Interviewer: The target is elongation factor P, and the site is mostly β-strand, with tyrosines and methionines lying among acidic and amide side chains. How does a nanobody cover the greasy parts while satisfying the polar ones?

The target sequence is: MSVITPNQFKRGAKIELDGEPYAVVEYLHIKCGRGGANVRTKVKSLRTGAVIERTFKSDEKIKQPDFEEKEMQYMYSDGEKFYFMDTQSYEQIEIGTDGVGDNYLFMPENIMVSVQIFNGQPIGIDLPNFVELEVTETDPGLKGDTVSGGSKPATVSTGGTVNVPLFINIGDVLKIDTREQIYMERVRTAR

The starting nanobody is: QVQLQESGGGLVQPGGSLRLSCAASGFTISTSNMGWFRQAPGKEREFVAASFGKAGYTNYADSVKGRFTISTDNAKNTVYLQMNSLNSGDTAVYYCAAVLSDSGADGGRILEPYWGQGTQVTVSS

This is the structural model for those sequences.
Amino acid sequence: MSVITPNQFKRGAKIELDGEPYAVVEYLHIKCGRGGANVRTKVKSLRTGAVIERTFKSDEKIKQPDFEEKEMQYMYSDGEKFYFMDTQSYEQIEIGTDGVGDNYLFMPENIMVSVQIFNGQPIGIDLPNFVELEVTETDPGLKGDTVSGGSKPATVSTGGTVNVPLFINIGDVLKIDTREQIYMERVRTAR
Amino acid sequence: QVQLQESGGGLVQPGGSLRLSCAASGFTISTSNMGWFRQAPGKEREFVAASFGKAGYTNYADSVKGRFTISTDNAKNTVYLQMNSLNSGDTAVYYCAAVLSDSGADGGRILEPYWGQGTQVTVSS
Repeated sequence: MSVITPNQFKRGAKIELDGEPYAVVEYLHIKCGRGGANVRTKVKSLRTGAVIERTFKSDEKIKQPDFEEKEMQYMYSDGEKFYFMDTQSYEQIEIGTDGVGDNYLFMPENIMVSVQIFNGQPIGIDLPNFVELEVTETDPGLKGDTVSGGSKPATVSTGGTVNVPLFINIGDVLKIDTREQIYMERVRTAR
Repeated sequence: QVQLQESGGGLVQPGGSLRLSCAASGFTISTSNMGWFRQAPGKEREFVAASFGKAGYTNYADSVKGRFTISTDNAKNTVYLQMNSLNSGDTAVYYCAAVLSDSGADGGRILEPYWGQGTQVTVSS
């Protein structure tokens, strides 16, 4: 059984609380006036995405989960399950909609993803930081000089929606940040 | 019980064509993920093509795109690999594989493939 102390925390460290896996997303060392030290920590559930706050003593021993990540290729979805294939070992993994979550909205076919496995069970996936997706629906924007910061929603080929500048047209290919689900830039114009 | 039998391998000249067949028994291919794989001497087994049952979606390794076509005949419970424009790099033992999917299962699952015995394809001048 592997353990970690809050003295060893870094962003992304994995801990197990009450039999569930979490990742450390924020931590702050707090000195107490009597010489004790605590670490105020925000952790995100790797199963549900829920963020909770917990304060630990700086020398508290905390279990680390049996957690691994595997790079796999997204092959296809049948409407109920999503299928991933390890292109080297040849295992396939199926994950239901709960495990994929809203990632499917920005998940093109054949993309390489990180499959998250806890105690031998696939529980979720992480997308690459950026994806390139074509706009399939958006309102025509006002041409010419629009107010700075003007934006409109655009739907991309995978079904997700992002706010984009008014000059974006159907058929444009966008670079999208998958963590914040935001438009970064246009990489190719429709023509 | 699950069984896969490949056939259709053989000797072919560069530029030629060959169609491999894989007859399945013990499960229904229309709801399974069927695939073709190959292994050349001294190399690791590699992915060639896959057909994903219910949707009919297909995927191919980059090295065979445009030259190979996977297809299925659900009435015969058989999957095919049509191989065109063959070259010496295609010489290998070709394996049929099946990954059975249980549509009633919840949560994530790791699915191990079932394998056929393989059929030899040799491309030589």

Designer: We can ask that of each mutant, comparing it with the template, the best design so far. Every structure and effect on binding here is a computed prediction, not a measurement. Numbering runs sequentially along each chain, without an antibody scheme.

Interviewer: Take A97F with I110P, both in the nanobody's CDR3. A97 grazes target Y90, while I110 rests against target E91, I93 and P122.

Designer: The predicted effect is negative, and the mutant has no reliable placement on the target. Proline may distort the stretch that pairs with the target's strand, or phenylalanine may be too bulky.

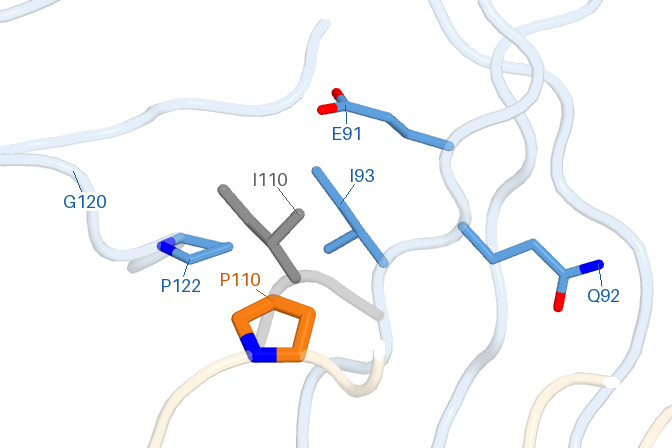
I110P, laid onto the earlier pose near target E91, I93 and P122, with the old side chain gray, the new one orange and target residues blue. In every panel, a dashed line is a polar contact in that particular model; some don't hold up in repeat predictions, and the text doesn't count them.

Interviewer: What about A55R and P113E? A55 in CDR2 touches target Y76, and P113 in CDR3 touches target Y90.

Designer: They are predicted to destabilize the complex severely, leaving the pose uncertain. Both put charge where a small nonpolar residue meets an aromatic ring, and the glutamate might also be repelled by target E91.

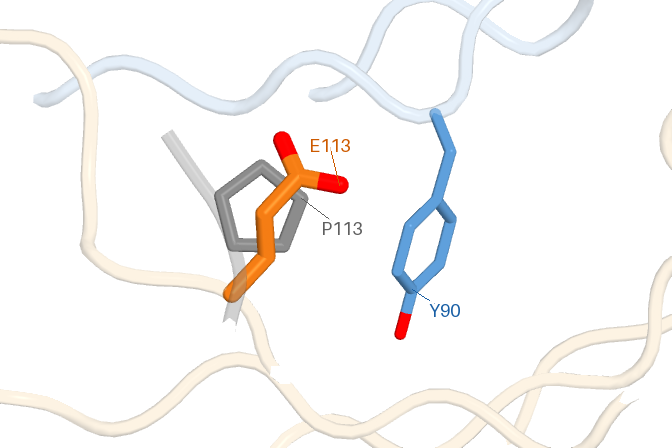
P113E beside target Y90.

Interviewer: Consider G35L, R109T and L111R. G35 in CDR1 has no consistent contact. In CDR3, R109 and L111 form backbone hydrogen bonds with target E94 and Q92 respectively, and both lie against E94.

Designer: This set is predicted to stabilize the complex and becomes the template. R111 keeps the backbone bond and adds a salt bridge to target E94, a plausible source of the gain, though not an isolated one. L35 and T109 make only light contact. The pose shifts: binder G108 takes over the backbone pairing with E94, and the backbone of binder Y60 bonds to target N110, while binder A55 and I110 lose some packing.

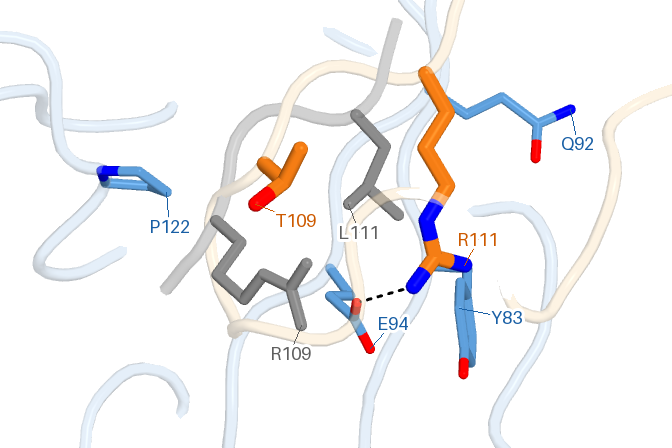
L111R and R109T with target Y83, Q92, E94 and P122.

Interviewer: And G107Y with R111S? G107 in CDR3 skims target E94 and Q121, and R111 holds that salt bridge.

Designer: The predicted effect is strongly negative, with no dependable pose. Serine can neither reach nor neutralize the target's carboxylate, and tyrosine may hinder a turn that needs glycine's flexibility.

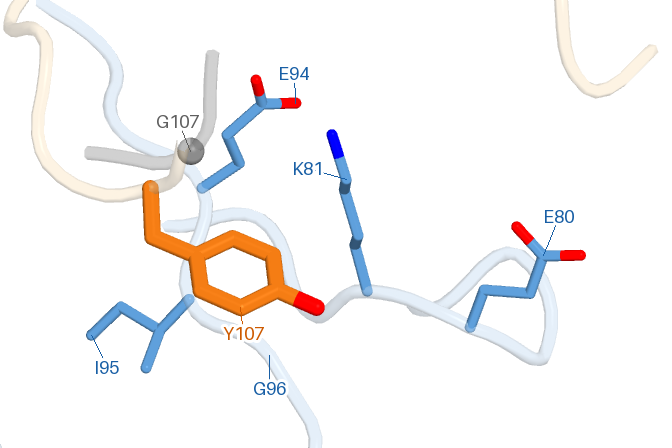
G107Y near target E80, K81, E94 and I95.

Interviewer: Suppose we have L35Y and P113F. L35 brushes target M75 and Q92, and P113 still sits on target Y90.

Designer: A large destabilization is predicted, and the docking becomes uncertain. The rings may crowd spaces suited to smaller residues, and losing proline may loosen the end of CDR3.

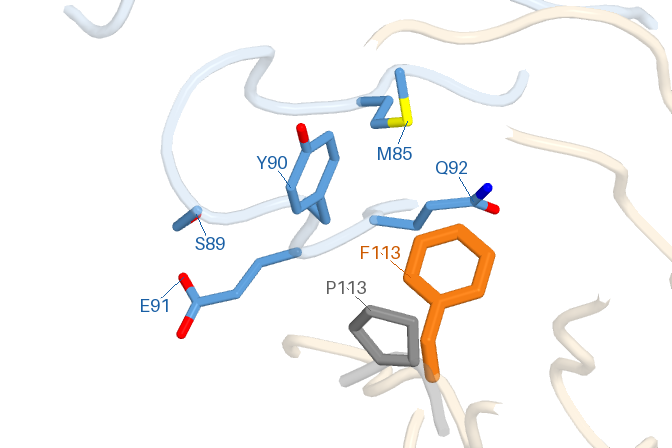
P113F among target M85, Y90, E91 and Q92.

Interviewer: How about N33K, Y57F and T58L? N33 in CDR1 lightly touches target Y76 and Q92. In CDR2, Y57 contacts target Y76 and hydrogen-bonds to target E109, which T58 just reaches.

Designer: Together they are predicted to destabilize the complex greatly. K33 lies against target Y83, F57 moves to target D78, and L58 stays marginal. Phenylalanine lacks the hydroxyl that bonded to E109, and lysine may fit poorly among aromatics, but the cause is unresolved.

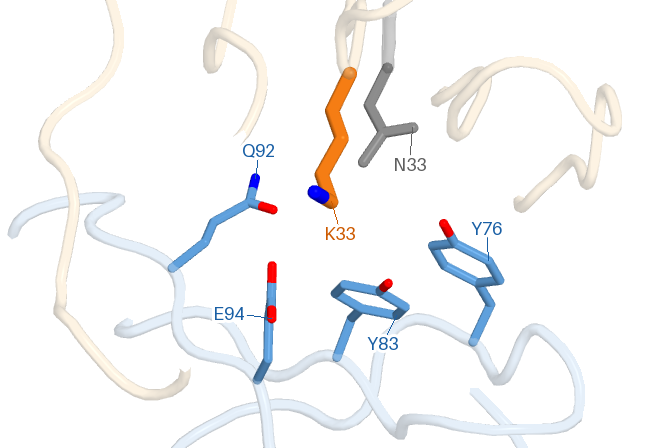
N33K with target Y76, Y83, Q92 and E94.

Interviewer: What do F52M and N59P do in CDR2? F52 covers target M75 and Y76. N59 hydrogen-bonds to the backbone of M75 and to target N110.

Designer: Their predicted effect is sharply negative, and no trustworthy pose emerges. Proline cannot reproduce asparagine's hydrogen bonds and may disturb the nanobody's own strand. The methionine cannot be judged separately here.

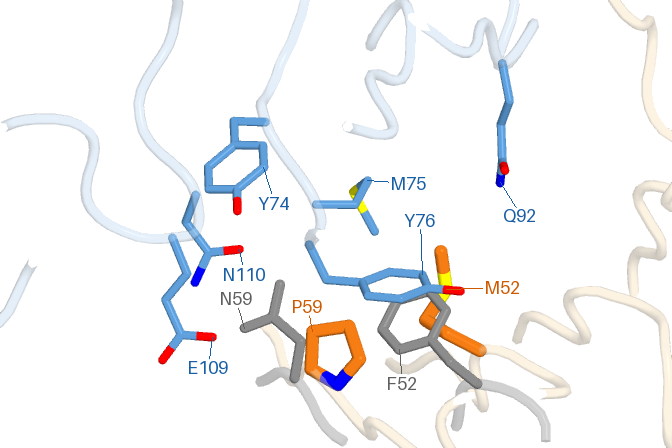
F52M and N59P near target M75, Y76, E109 and N110.

Interviewer: Take V99T and A105M in CDR3. V99 leans on target Q92, while A105 hardly reaches target K81 and E94.

Designer: The predicted effect is neutral, so the template stays. Threonine, shaped much like valine, keeps the Q92 contact, and M105 finds no regular partner. Binder G108 loses its backbone bond to E94 without evident cost.

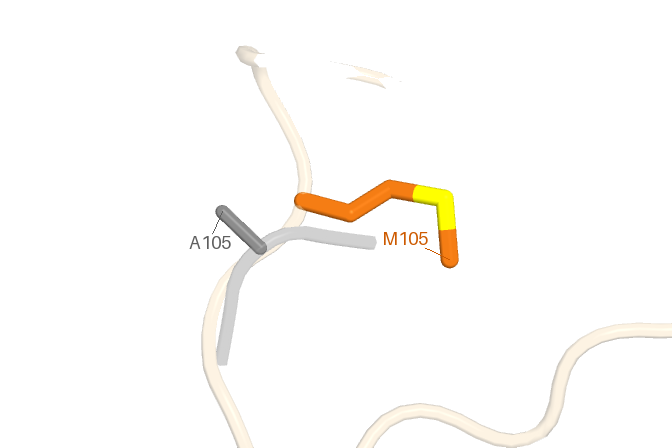
A105M, with the old binder laid onto the new pose and no target residue close enough to draw.

Interviewer: And V99Y with E112K? V99 touches target Q92, and E112 in CDR3 sits against target E91, acid beside acid.

Designer: Here the predicted effect is positive, and both are carried forward. Y99 keeps the Q92 contact, lies against target Y90 and hydrogen-bonds to its backbone. K112 still touches E91, presumably relieving repulsion, although no salt bridge appears. Either mutation could account for the gain.

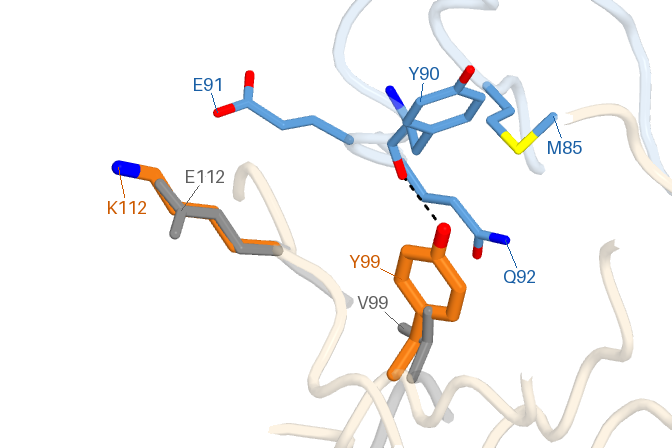
V99Y and E112K with target M85, Y90, E91 and Q92.

Interviewer: What of N33V and N59T? N33 now hydrogen-bonds to target Y76. N59 bonds to target N110 and the M75 backbone, and touches target E109.

Designer: They are predicted to destabilize the complex substantially. V33 loses regular contact, and T59 trades its former bonds for one to E109. Threonine is polar, but probably too short to bridge the partners that asparagine reaches.

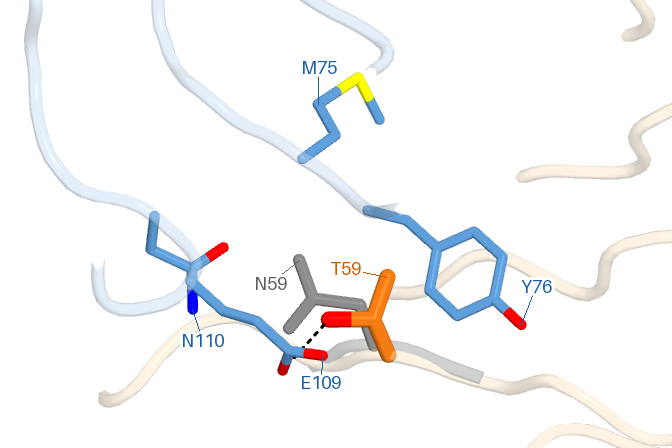
N59T near target M75, Y76, E109 and N110.

Interviewer: Consider Y99S, R111E and P113Y. Y99 and P113 both meet target Y90, and R111 pairs with target E94.

Designer: The predicted effect is heavily negative, without a credible pose. Glutamate would turn attraction to E94 into repulsion, serine gives up the ring's reach, and position 113 again receives something bulky. Any of these might suffice.

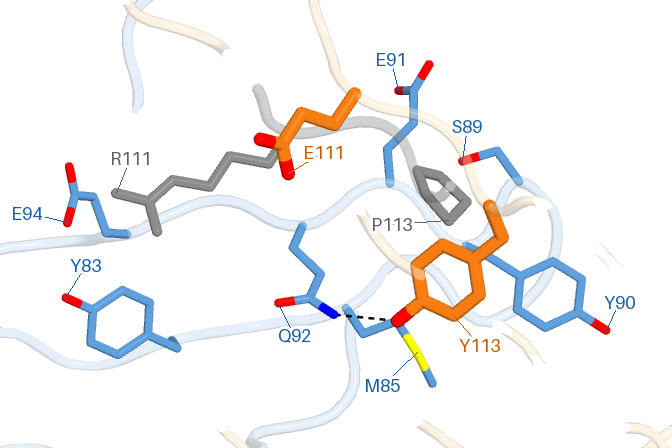
P113Y and R111E with target Y83, Y90, E91, Q92 and E94.

Interviewer: How do G53P, K54R and Y57R fare in CDR2? G53 and K54 have no lasting contact, and Y57 rests on target Y76.

Designer: The complex is predicted to be about as stable as before, so the template is unchanged. P53 and R54 remain unengaged, R57 forms a salt bridge with target E109, and binder A55 regains target Y76. An exposed ion pair may merely compensate for the lost ring contact.

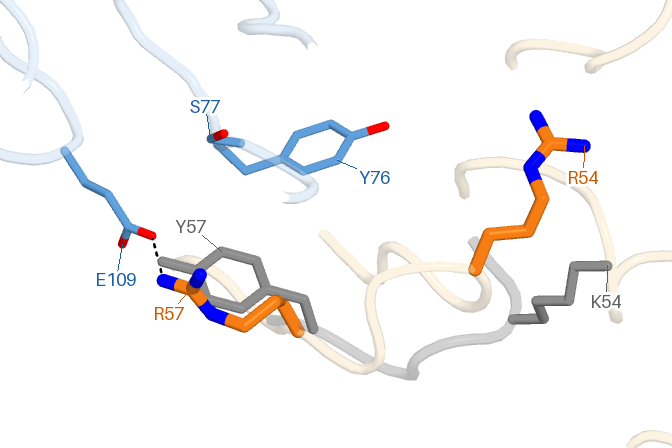
Y57R and K54R near target Y76, S77 and E109.

Interviewer: Then take F52Y, Y99W and T109N. F52 covers target M75 and Y76, Y99 engages target Y90 and Q92, and T109 skims target Q92 through E94.

Designer: The predicted effect is very negative. Yet Y52 keeps the same partners, W99 keeps the bond to the Y90 backbone and adds target M85, and N109 settles against E94. These contacts do not explain the loss.

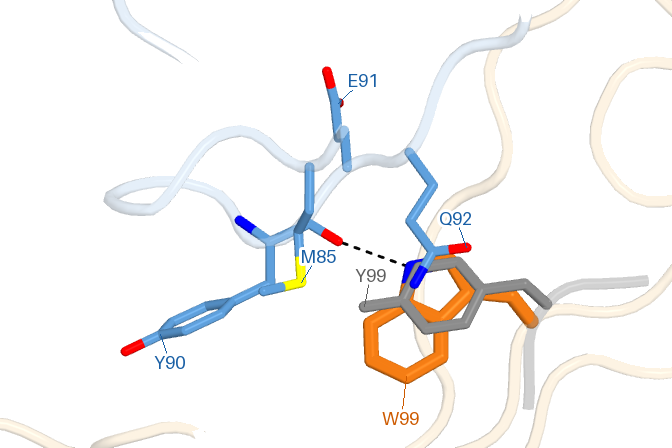
Y99W with target M85, Y90, E91 and Q92.

Interviewer: What about L35N with F52M? L35 only brushes target M75, M85 and Q92, while F52 lies over target M75 and Y76.

Designer: This pair is predicted to stabilize the complex, giving a new template. N35 hydrogen-bonds to target Y76, and M52 extends along target Y76, S77, D78 and Y83. Binder A50 also gains Y76, and binder P113 gains target E91. A polar partner for the tyrosine and a flexible chain beside it seem to suit this patch. It also suggests that N59P drove the earlier loss involving F52M, although the template differs.

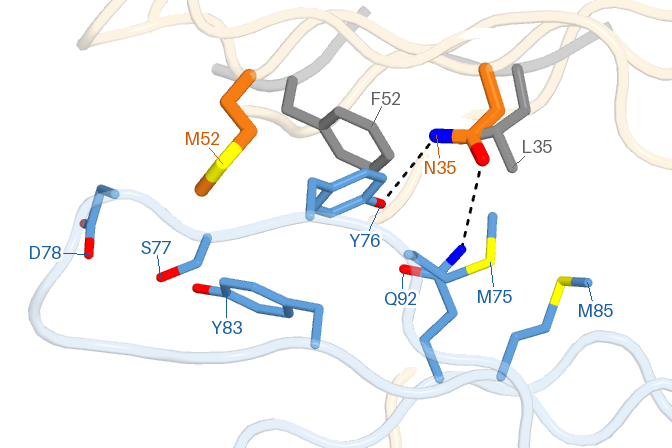
F52M and L35N with target M75, Y76, S77, D78 and Y83.

Interviewer: And N35G with Y99V, both returning to starting residues? N35 bonds to target Y76, and Y99 to the backbone of target Y90.

Designer: A marked destabilization is predicted. Both bonds vanish and the pose shifts, with G35 grazing Y90 and V99 touching Y90 and target Q92. Binder N33 leaves Y76 for Q92, and framework R45 loses Y90. New contacts from binder M34 and F47 apparently cannot compensate, so the lost bonds may help hold the orientation.

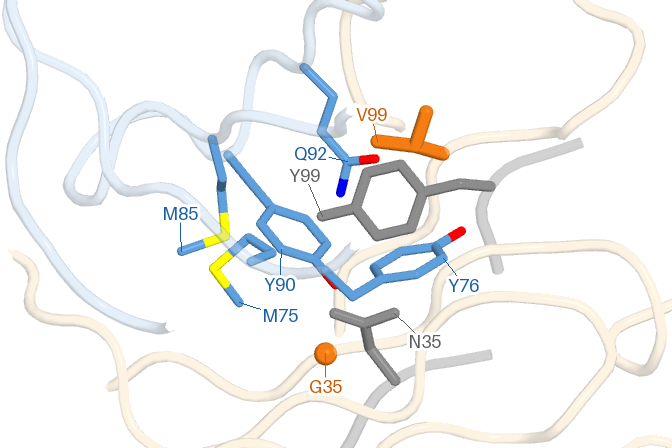
Y99V and N35G near target M75, Y76, Y90 and Q92.

Interviewer: Suppose we have N59Y, T109V and R111L. N59 bonds to target M75 and N110, and T109 loosely borders target Q92 through E94, Q121 and P122. R111 touches target Y83 and bonds to Q92 and E94.

Designer: The predicted effect is steeply negative. Y59 bonds to target Q73 instead, V109 pairs with the E94 backbone, and L111 keeps the Q92 backbone bond but loses the salt bridge. The pose moves, and binder N35 releases target Y76. Added nonpolar contact seems a poor substitute for those polar links.

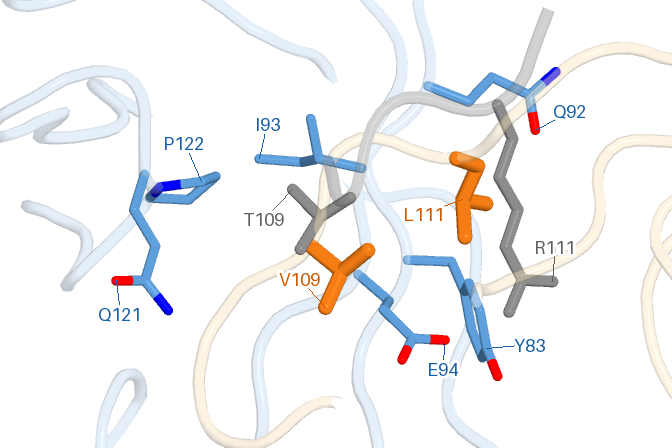
R111L and T109V with target Y83, Q92, I93 and E94.

Interviewer: What happens with Y57P and T109S? Y57 now lies against target D78, and T109 has only those light contacts.

Designer: Essentially no change is predicted, and the template stands. P57 skims target S77 and D78, while S109 bonds backbone to backbone with target E94 and touches target P122. Both positions seem fairly tolerant.

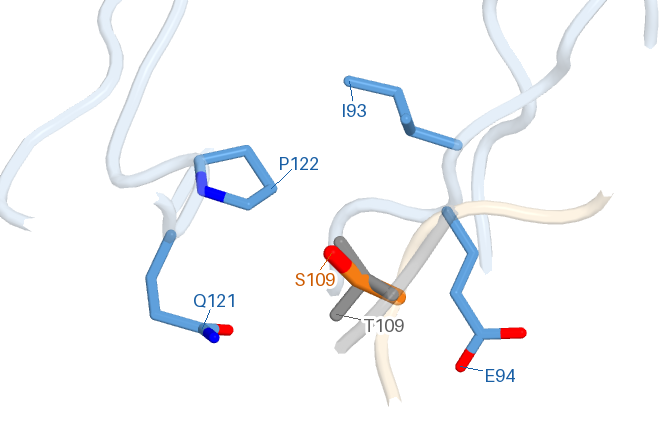
T109S near target I93, E94, Q121 and P122.

Interviewer: Which design comes out best overall?

Designer: The template carrying G35N, F52M, V99Y, R109T, L111R and E112K. It is predicted to stabilize the complex far more than the starting nanobody does, and its interface is modelled with confidence.

Its sequence is: QVQLQESGGGLVQPGGSLRLSCAASGFTISTSNMNWFRQAPGKEREFVAASMGKAGYTNYADSVKGRFTISTDNAKNTVYLQMNSLNSGDTAVYYCAAYLSDSGADGGTIRKPYWGQGTQVTVSS

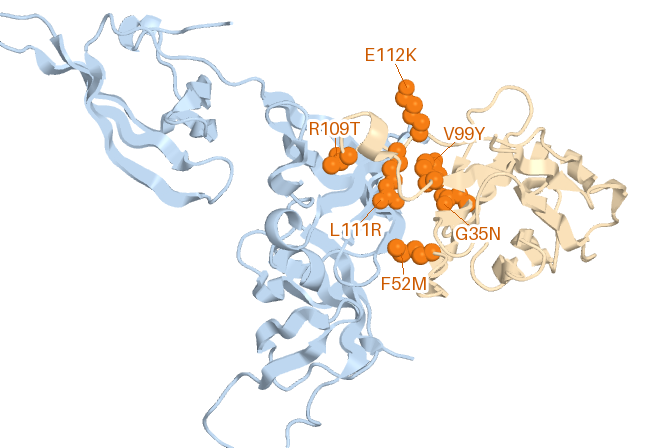
The whole final complex, with the target pale blue, the binder pale orange and side chains that differ from the start as orange spheres.

Interviewer: So what does this target want from a binder?

Designer: The predictions favor a CDR3 that pairs with the target's backbone at Q92, with arginine at 111 reaching target E94 and lysine at 112 beside target E91. Around target Y90, they favor tyrosine at 99 and proline at 113, supported by framework F37, R45 and W115. Around target Y76, they favor asparagines at 33 and 35 and a flexible methionine at 52, with asparagine at 59 linking target M75 and N110. Binder positions 57 and 109 allow some latitude.

They disfavor acids facing target E91 or E94, large rings at 35 or 113, and replacing N59, R111 or P113. Because mutations come in groups, these preferences are inferences, but the pattern is that well-placed polar partners count for more than added bulk.